# A nanobody against a lipocalin surface

The nanobody covered a stretch of beta sheet bordered by loops rich in aromatic and basic side chains. This surface belongs to a lipocalin/cytosolic fatty-acid binding domain-containing protein from Campylobacterales.

Target: MLELIGMIDLERYGGEWLEMARKPFYFQNKCIASKALYNDIEYKDGKPYKIKVRNSCVTKQGKINVSDGKAKIVGADNRSLSVSFSFFTDWMRKPNYEVLYLDKDYSQAVIGTLNKKYLWILSRKVLDRSAIEKLLEKAKAMGYDTTDIIYDDWEMLKQIKPSFLGI

Starting nanobody: EVQLVESGGGLVQPGGSLTLSCAASGSTSDILLMAWYRQAPGKKRELVAGITDDGDIYYMDSVKGRFTISRDNAKNSVYLQMNSLRAEDTAVYYCAAAVVKGPGLAKPYWGQGTLVTVSS

Computed backbone of the complex, before any changes:
Amino acid sequence: MLELIGMIDLERYGGEWLEMARKPFYFQNKCIASKALYNDIEYKDGKPYKIKVRNSCVTKQGKINVSDGKAKIVGADNRSLSVSFSFFTDWMRKPNYEVLYLDKDYSQAVIGTLNKKYLWILSRKVLDRSAIEKLLEKAKAMGYDTTDIIYDDWEMLKQIKPSFLGI
Amino acid sequence: EVQLVESGGGLVQPGGSLTLSCAASGSTSDILLMAWYRQAPGKKRELVAGITDDGDIYYMDSVKGRFTISRDNAKNSVYLQMNSLRAEDTAVYYCAAAVVKGPGLAKPYWGQGTLVTVSS
Repeated sequence: MLELIGMIDLERYGGEWLEMARKPFYFQNKCIASKALYNDIEYKDGKPYKIKVRNSCVTKQGKINVSDGKAKIVGADNRSLSVSFSFFTDWMRKPNYEVLYLDKDYSQAVIGTLNKKYLWILSRKVLDRSAIEKLLEKAKAMGYDTTDIIYDDWEMLKQIKPSFLGI
Repeated sequence: EVQLVESGGGLVQPGGSLTLSCAASGSTSDILLMAWYRQAPGKKRELVAGITDDGDIYYMDSVKGRFTISRDNAKNSVYLQMNSLRAEDTAVYYCAAAVVKGPGLAKPYWGQGTLVTVSS
């Protein structure tokens, strides 16, 4: 972690993030474009404890796939999350979501996992390729293999399901 | 997709032992953890034991010291060694896996269940 990411303000981090690019991931294989929604922060002893997660995507056929859940805030700086299921995850403390980079405006983020198997490039708005490549260079500098990146196709999404962007 | 197949259930006397096995197949590289649940007739399904992909382990209080969960990564399998079995351990035991579903999210997959009966 090379950026001066102190404690992340989860209220500012919340809301909708568009996926610009990712490493290959089986359950997104049919997705042309994806987004994440983080909201409904739960507090325990005055500190963030859990956050609601909604991941959604659109397929080439225009189908919307949605997955909902909660993630537990892990560690002291709000940069790490561990997925939470009601039946067995409250005891799990090791993160499977790491904010590797977040710009000061909370508009662009690089997300990975401890094993570096997964990588997501998130942004509040659709970015051009050169902006995405700059973010991928940050991940590469942190040891991620970026030779197999899949780019979300927001141009196709606008043709197939513009409502997914709220337009 | 992940498919889970349990085996090893059966009838055993109080104080006896059984080993349950759960073999995972499909997209197993996305499994974050595997766990055993059980459900007795008329009762809620409850978490018995779990093991993460990096080896952290959980046991419910009533089985600590009697049950041991283990994992064989080469076979994509988890095992539950059940010793000193009691009548209250009688249940259908289910294998579950938490599988990654995107950034910050995973979902459970379930096996078909295997019956364990502890009766004299």

All structures and outcomes came from comparing computed predictions, with nothing measured. Numbering is sequential along each chain.

## Round 1: lysine 101 to alanine

The complex bearing Ala101 was likely looser than the starting one. Lys101, in the binder's CDR3 loop, had rested against target Phe27. The variant could not be placed reliably, leaving the cause uncertain.

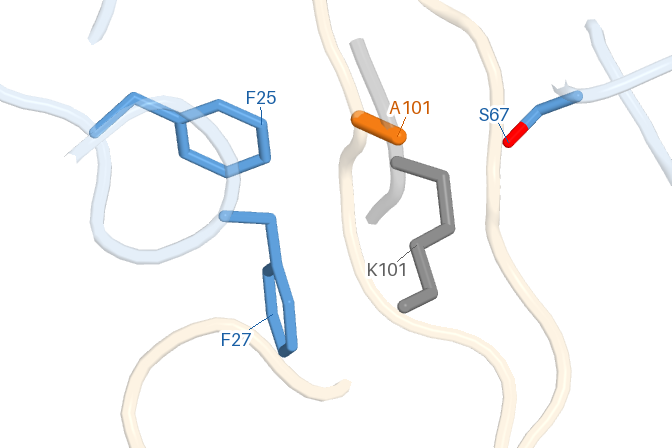
Lysine 101 (old, gray) to alanine (new, orange), beside target Phe25, Phe27 and Ser67 (blue). These views use one predicted model apiece and draw its polar contacts as dashes; some don't hold up in repeat predictions, and the text doesn't count them.

## Round 2: leucine 32 to isoleucine, aspartate 56 to glutamate, leucine 105 to isoleucine

Predicted binding held steady, so the start remained the current lead. The binder shifted: position 32 moved from target Asn96 to Met92, and position 105 left the target's Ser67 strand for Phe25 and Phe27. Position 56 lost its salt bridge to target Lys94 while binder Asp53 gained one, perhaps compensating.

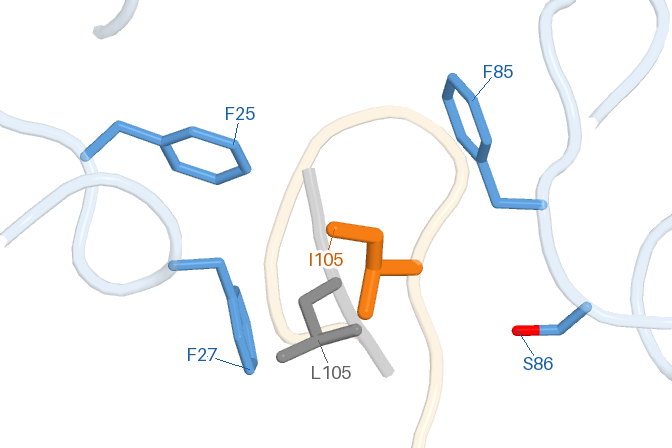
Leucine 105 to isoleucine near target Phe25 and Phe27, with the old binder overlaid on the new pose.

## Round 3: glycine 102 to alanine

Taken alone, Ala102 was expected to bind far less tightly. Gly102 had grazed target Phe25, Asn55 and Trp120, and no dependable pose survived the edit. Glycine may allow a backbone turn or close fit that even a methyl group disrupts.

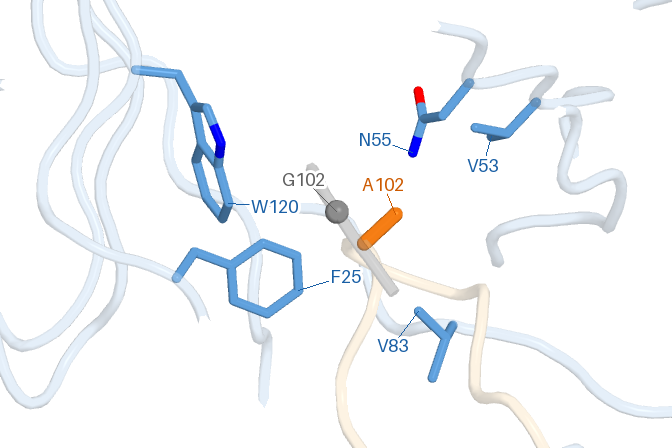
Glycine 102 to alanine, overlaid on the earlier pose near target Phe25, Asn55 and Trp120.

## Round 4: aspartate 56 to glutamate, leucine 105 to asparagine

The complex bearing this pair was likely tighter, and the variant became the current lead. The longer Glu56 traded a salt bridge with target Lys94 for one with Arg93, also hydrogen bonding to that residue's backbone.

Leu105 had lain along target Ser67, Asp68 and Gly69. Asn105 touched target Val53 and hydrogen bonded to Asn55 and Ser67, its amide offering the donor and acceptor that leucine lacks. Either edit, or both, could explain the gain.

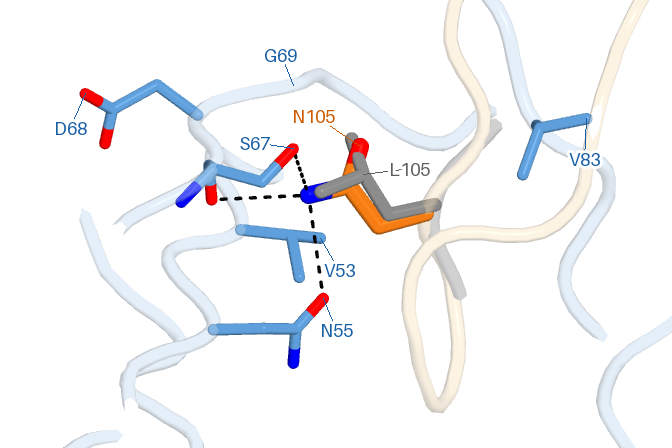
Leucine 105 to asparagine beside target Val53, Asn55 and Ser67.

## Round 5: aspartate 53 to threonine, lysine 107 to tryptophan

Modelled binding deteriorated sharply, and no credible pose emerged. Asp53 had only brushed target Asn115, and Lys107 target Phe85, so their contacts did not explain the loss.

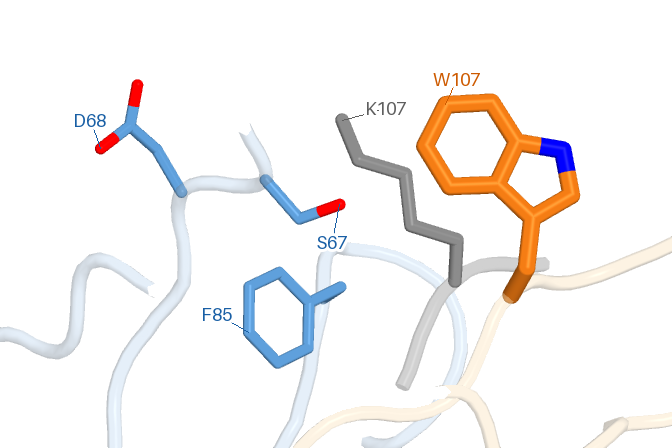
Lysine 107 to tryptophan near target Ser67, Asp68 and Phe85.

## Round 6: glutamate 56 to tyrosine, glycine 102 to tyrosine

This variant was expected to bind far less tightly, and its placement was uncertain. It removed the charge paired with target Arg93 and put a ring where alanine had already fared badly. Either might have been responsible.

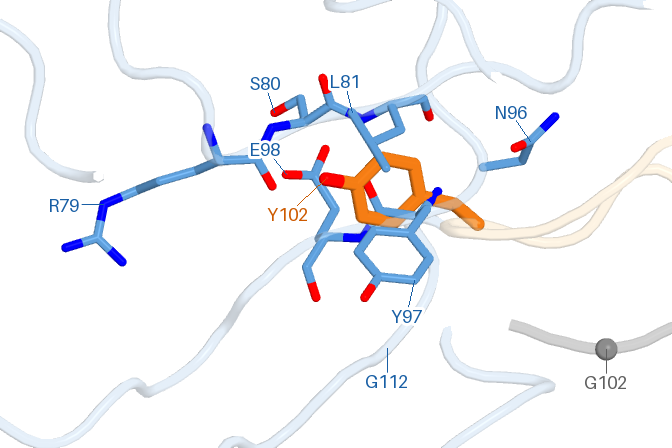
Glycine 102 to tyrosine, overlaid on the earlier pose near target Asn96 and Tyr97.

## Round 7: threonine 52 to serine

The complex bearing Ser52 was likely no different in strength, and the current lead stood. Thr52 had pressed against target Trp91 and Met92, which serine only skimmed. Threonine's extra methyl group apparently contributed little.

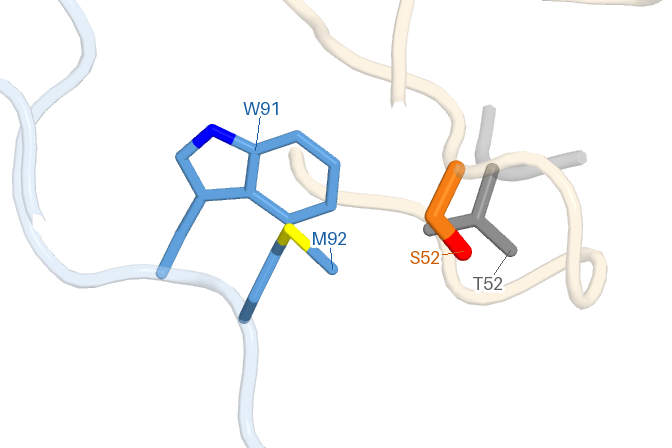
Threonine 52 to serine beside target Trp91 and Met92.

## Round 8: aspartate 30 to isoleucine

With Ile30, predicted binding fell steeply and the pose became unreliable. Asp30 had touched target Phe25 and hydrogen bonded to Tyr118 and the Tyr26 backbone. A hydrocarbon side chain cannot make those bonds, which plausibly anchored CDR1.

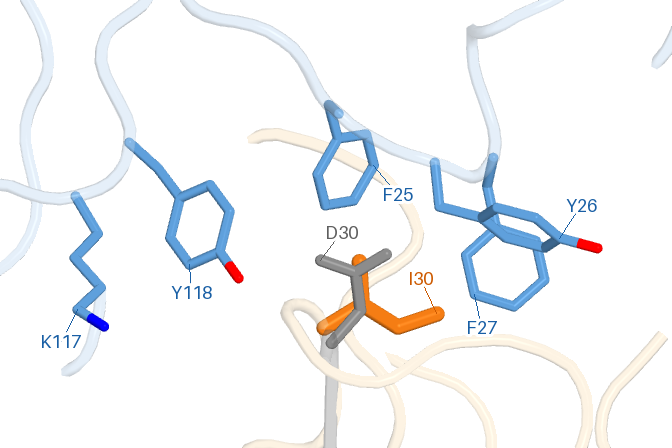
Aspartate 30 to isoleucine near target Phe25, Tyr26 and Tyr118.

## Round 9: leucine 33 to alanine, isoleucine 51 to leucine, threonine 52 to serine

This variant was expected to bind more tightly and became the current lead. Leu33 had contacted target Phe88, Trp91 and Met92; Ala33 kept Trp91, while binder Ala35 picked up Phe88. Position 51 still scarcely reached the target, and Ser52 retained contact with Trp91 and Met92. Less bulk may have let this aromatic loop settle closer, though no single edit could be credited.

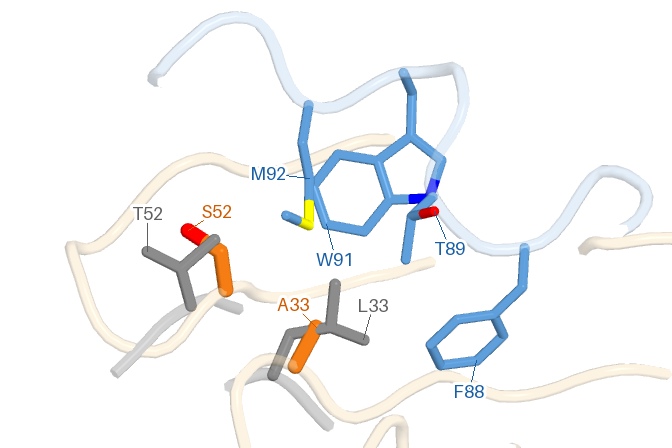
Leucine 33 to alanine and threonine 52 to serine, beside target Phe88, Trp91 and Met92.

## Round 10: alanine 33 to leucine, leucine 51 to isoleucine, asparagine 105 to alanine

The resulting complex was likely far looser, with no trustworthy pose. Two edits reversed part of the previous round, and the third removed the amide bonded to target Asn55 and Ser67. Their costs could not be separated.

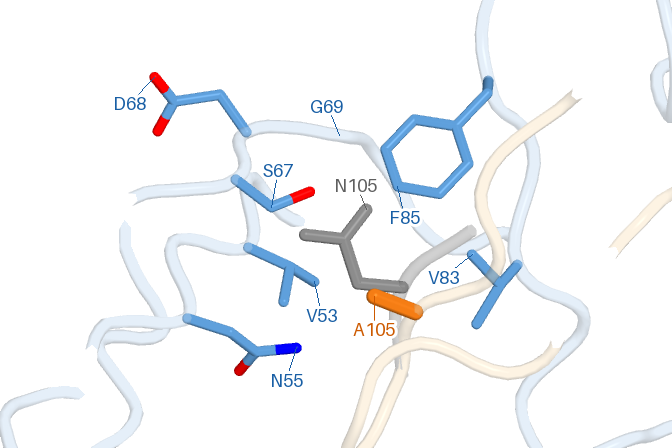
Asparagine 105 to alanine near target Val53, Asn55 and Ser67.

## Round 11: asparagine 105 to isoleucine

With Ile105, computed binding deteriorated greatly. Isoleucine touched target Val53, Arg54, Asn55, Ser67 and Asp68 but made none of asparagine's hydrogen bonds. Covering polar groups without giving them partners probably cost more than the broader contact returned.

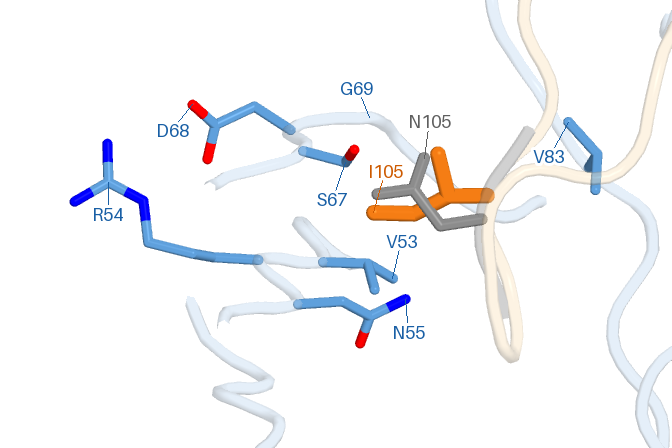
Asparagine 105 to isoleucine beside target Val53, Asn55 and Ser67.

## Round 12: lysine 101 to alanine, asparagine 105 to alanine

The double variant was expected to bind about as tightly as the current lead and was not kept. Ala101 retained target Phe27 but lost Ser67. Ala105 gave up the hydrogen bonds to target Asn55 and Ser67, while the backbone of binder Pro103 gained one to Asn55.

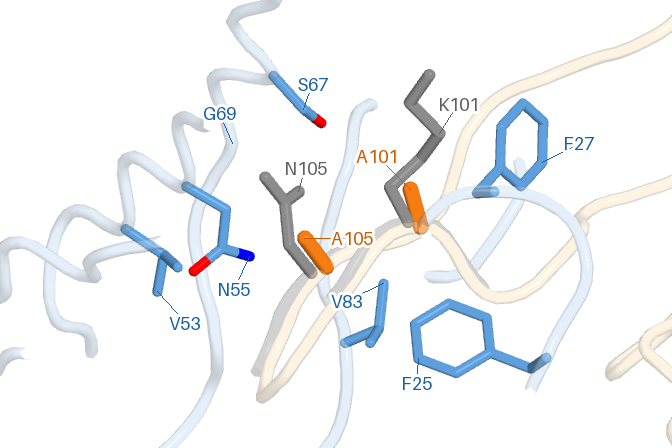
Lysine 101 and asparagine 105 to alanine, near target Phe27, Asn55 and Ser67.

## Round 13: lysine 101 to alanine

The complex bearing Ala101 was likely tighter, making this variant the current lead. Position 101 again kept target Phe27 and released Ser67, while binder Lys107 reached Phe27 and binder Ala33 reached target Met92.

The same edit had hurt in round 1, so its value apparently depended on the intervening edits. Comparison with round 12 also favored asparagine over alanine at 105.

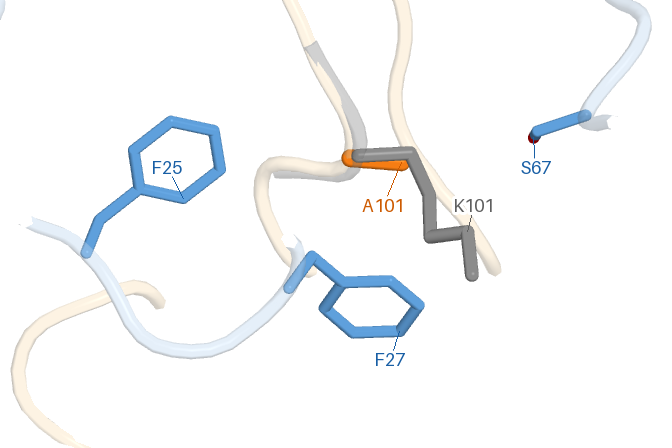
Lysine 101 to alanine beside target Phe25, Phe27 and Ser67.

## Round 14: alanine 97 to serine, valine 100 to threonine, proline 108 to leucine

Predicted binding dropped sharply. Position 97 lost its faint touch on target Phe88, Thr100 kept target Phe25 and Tyr118 but lost Trp120, and position 108 still met target Phe85. A hydroxyl among aromatic rings, or losing proline's rigidity, may have contributed.

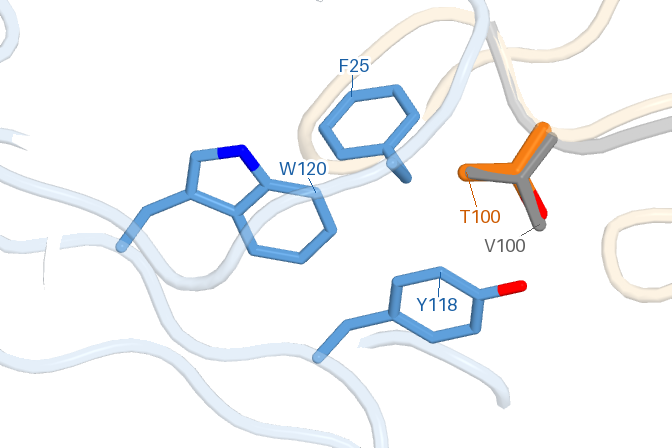
Valine 100 to threonine beside target Phe25, Tyr118 and Trp120.

## Round 15: valine 99 to methionine, valine 100 to isoleucine, asparagine 105 to threonine

This variant was expected to bind far less tightly and found no convincing placement. Val99 had lacked a stable target contact. Isoleucine may have crowded the target rings around Val100, or threonine may have missed Asn105's hydrogen bonding partners.

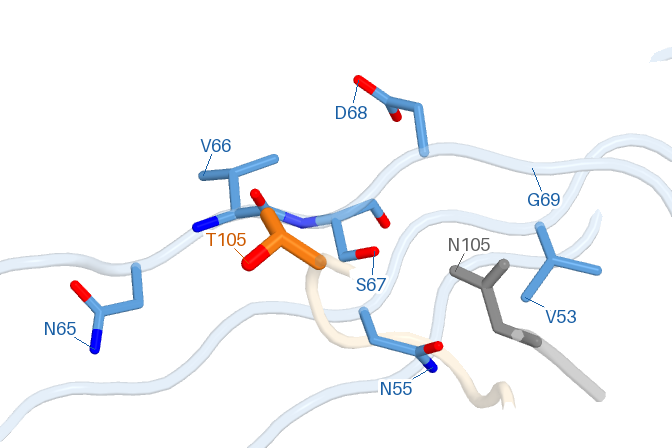
Asparagine 105 to threonine, overlaid on the earlier pose near target Asn55 and Ser67.

## The resulting design

The round 13 variant ranked best overall, with a confidently modelled interface and far better predicted binding than the start. It carried Ala33, Leu51, Ser52, Glu56, Ala101 and Asn105.

Final nanobody: EVQLVESGGGLVQPGGSLTLSCAASGSTSDILAMAWYRQAPGKKRELVAGLSDDGEIYYMDSVKGRFTISRDNAKNSVYLQMNSLRAEDTAVYYCAAAVVAGPGNAKPYWGQGTLVTVSS

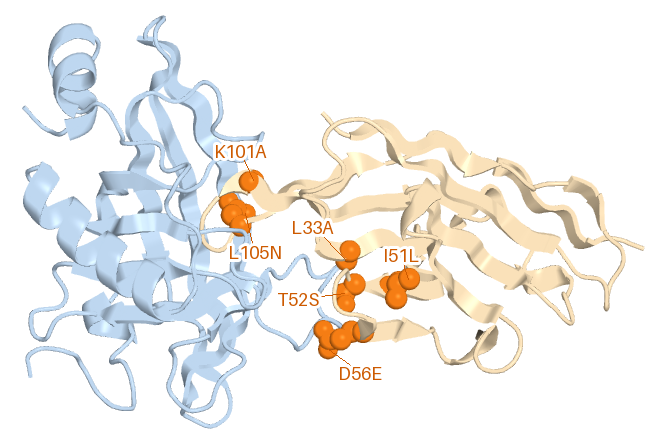
The final complex, with the target pale blue, the binder pale orange and side chains differing from the start as orange spheres.

## What this target wants

The predictions favored aromatic and small side chains against the target loop holding Phe87, Phe88 and Trp91. Binder Tyr37, Tyr58 and Trp110 supplied rings, while alanines 33, 35, 96 and 98 fitted alongside. Binder Val100 and Pro103 provided compact nonpolar contacts around target Trp120.

Elsewhere they favored matched polar groups: Asp30 facing target Lys117 and Tyr118, Glu56 facing the target backbone at Arg93 and Lys94, and Asn105 facing target Asn55 and Ser67.

They argued against enlarging binder Gly102, or replacing Asp30 or Asn105 with isoleucine. Alanine at 101 was favored only after other positions had changed, so an edit is best judged within the design that will carry it.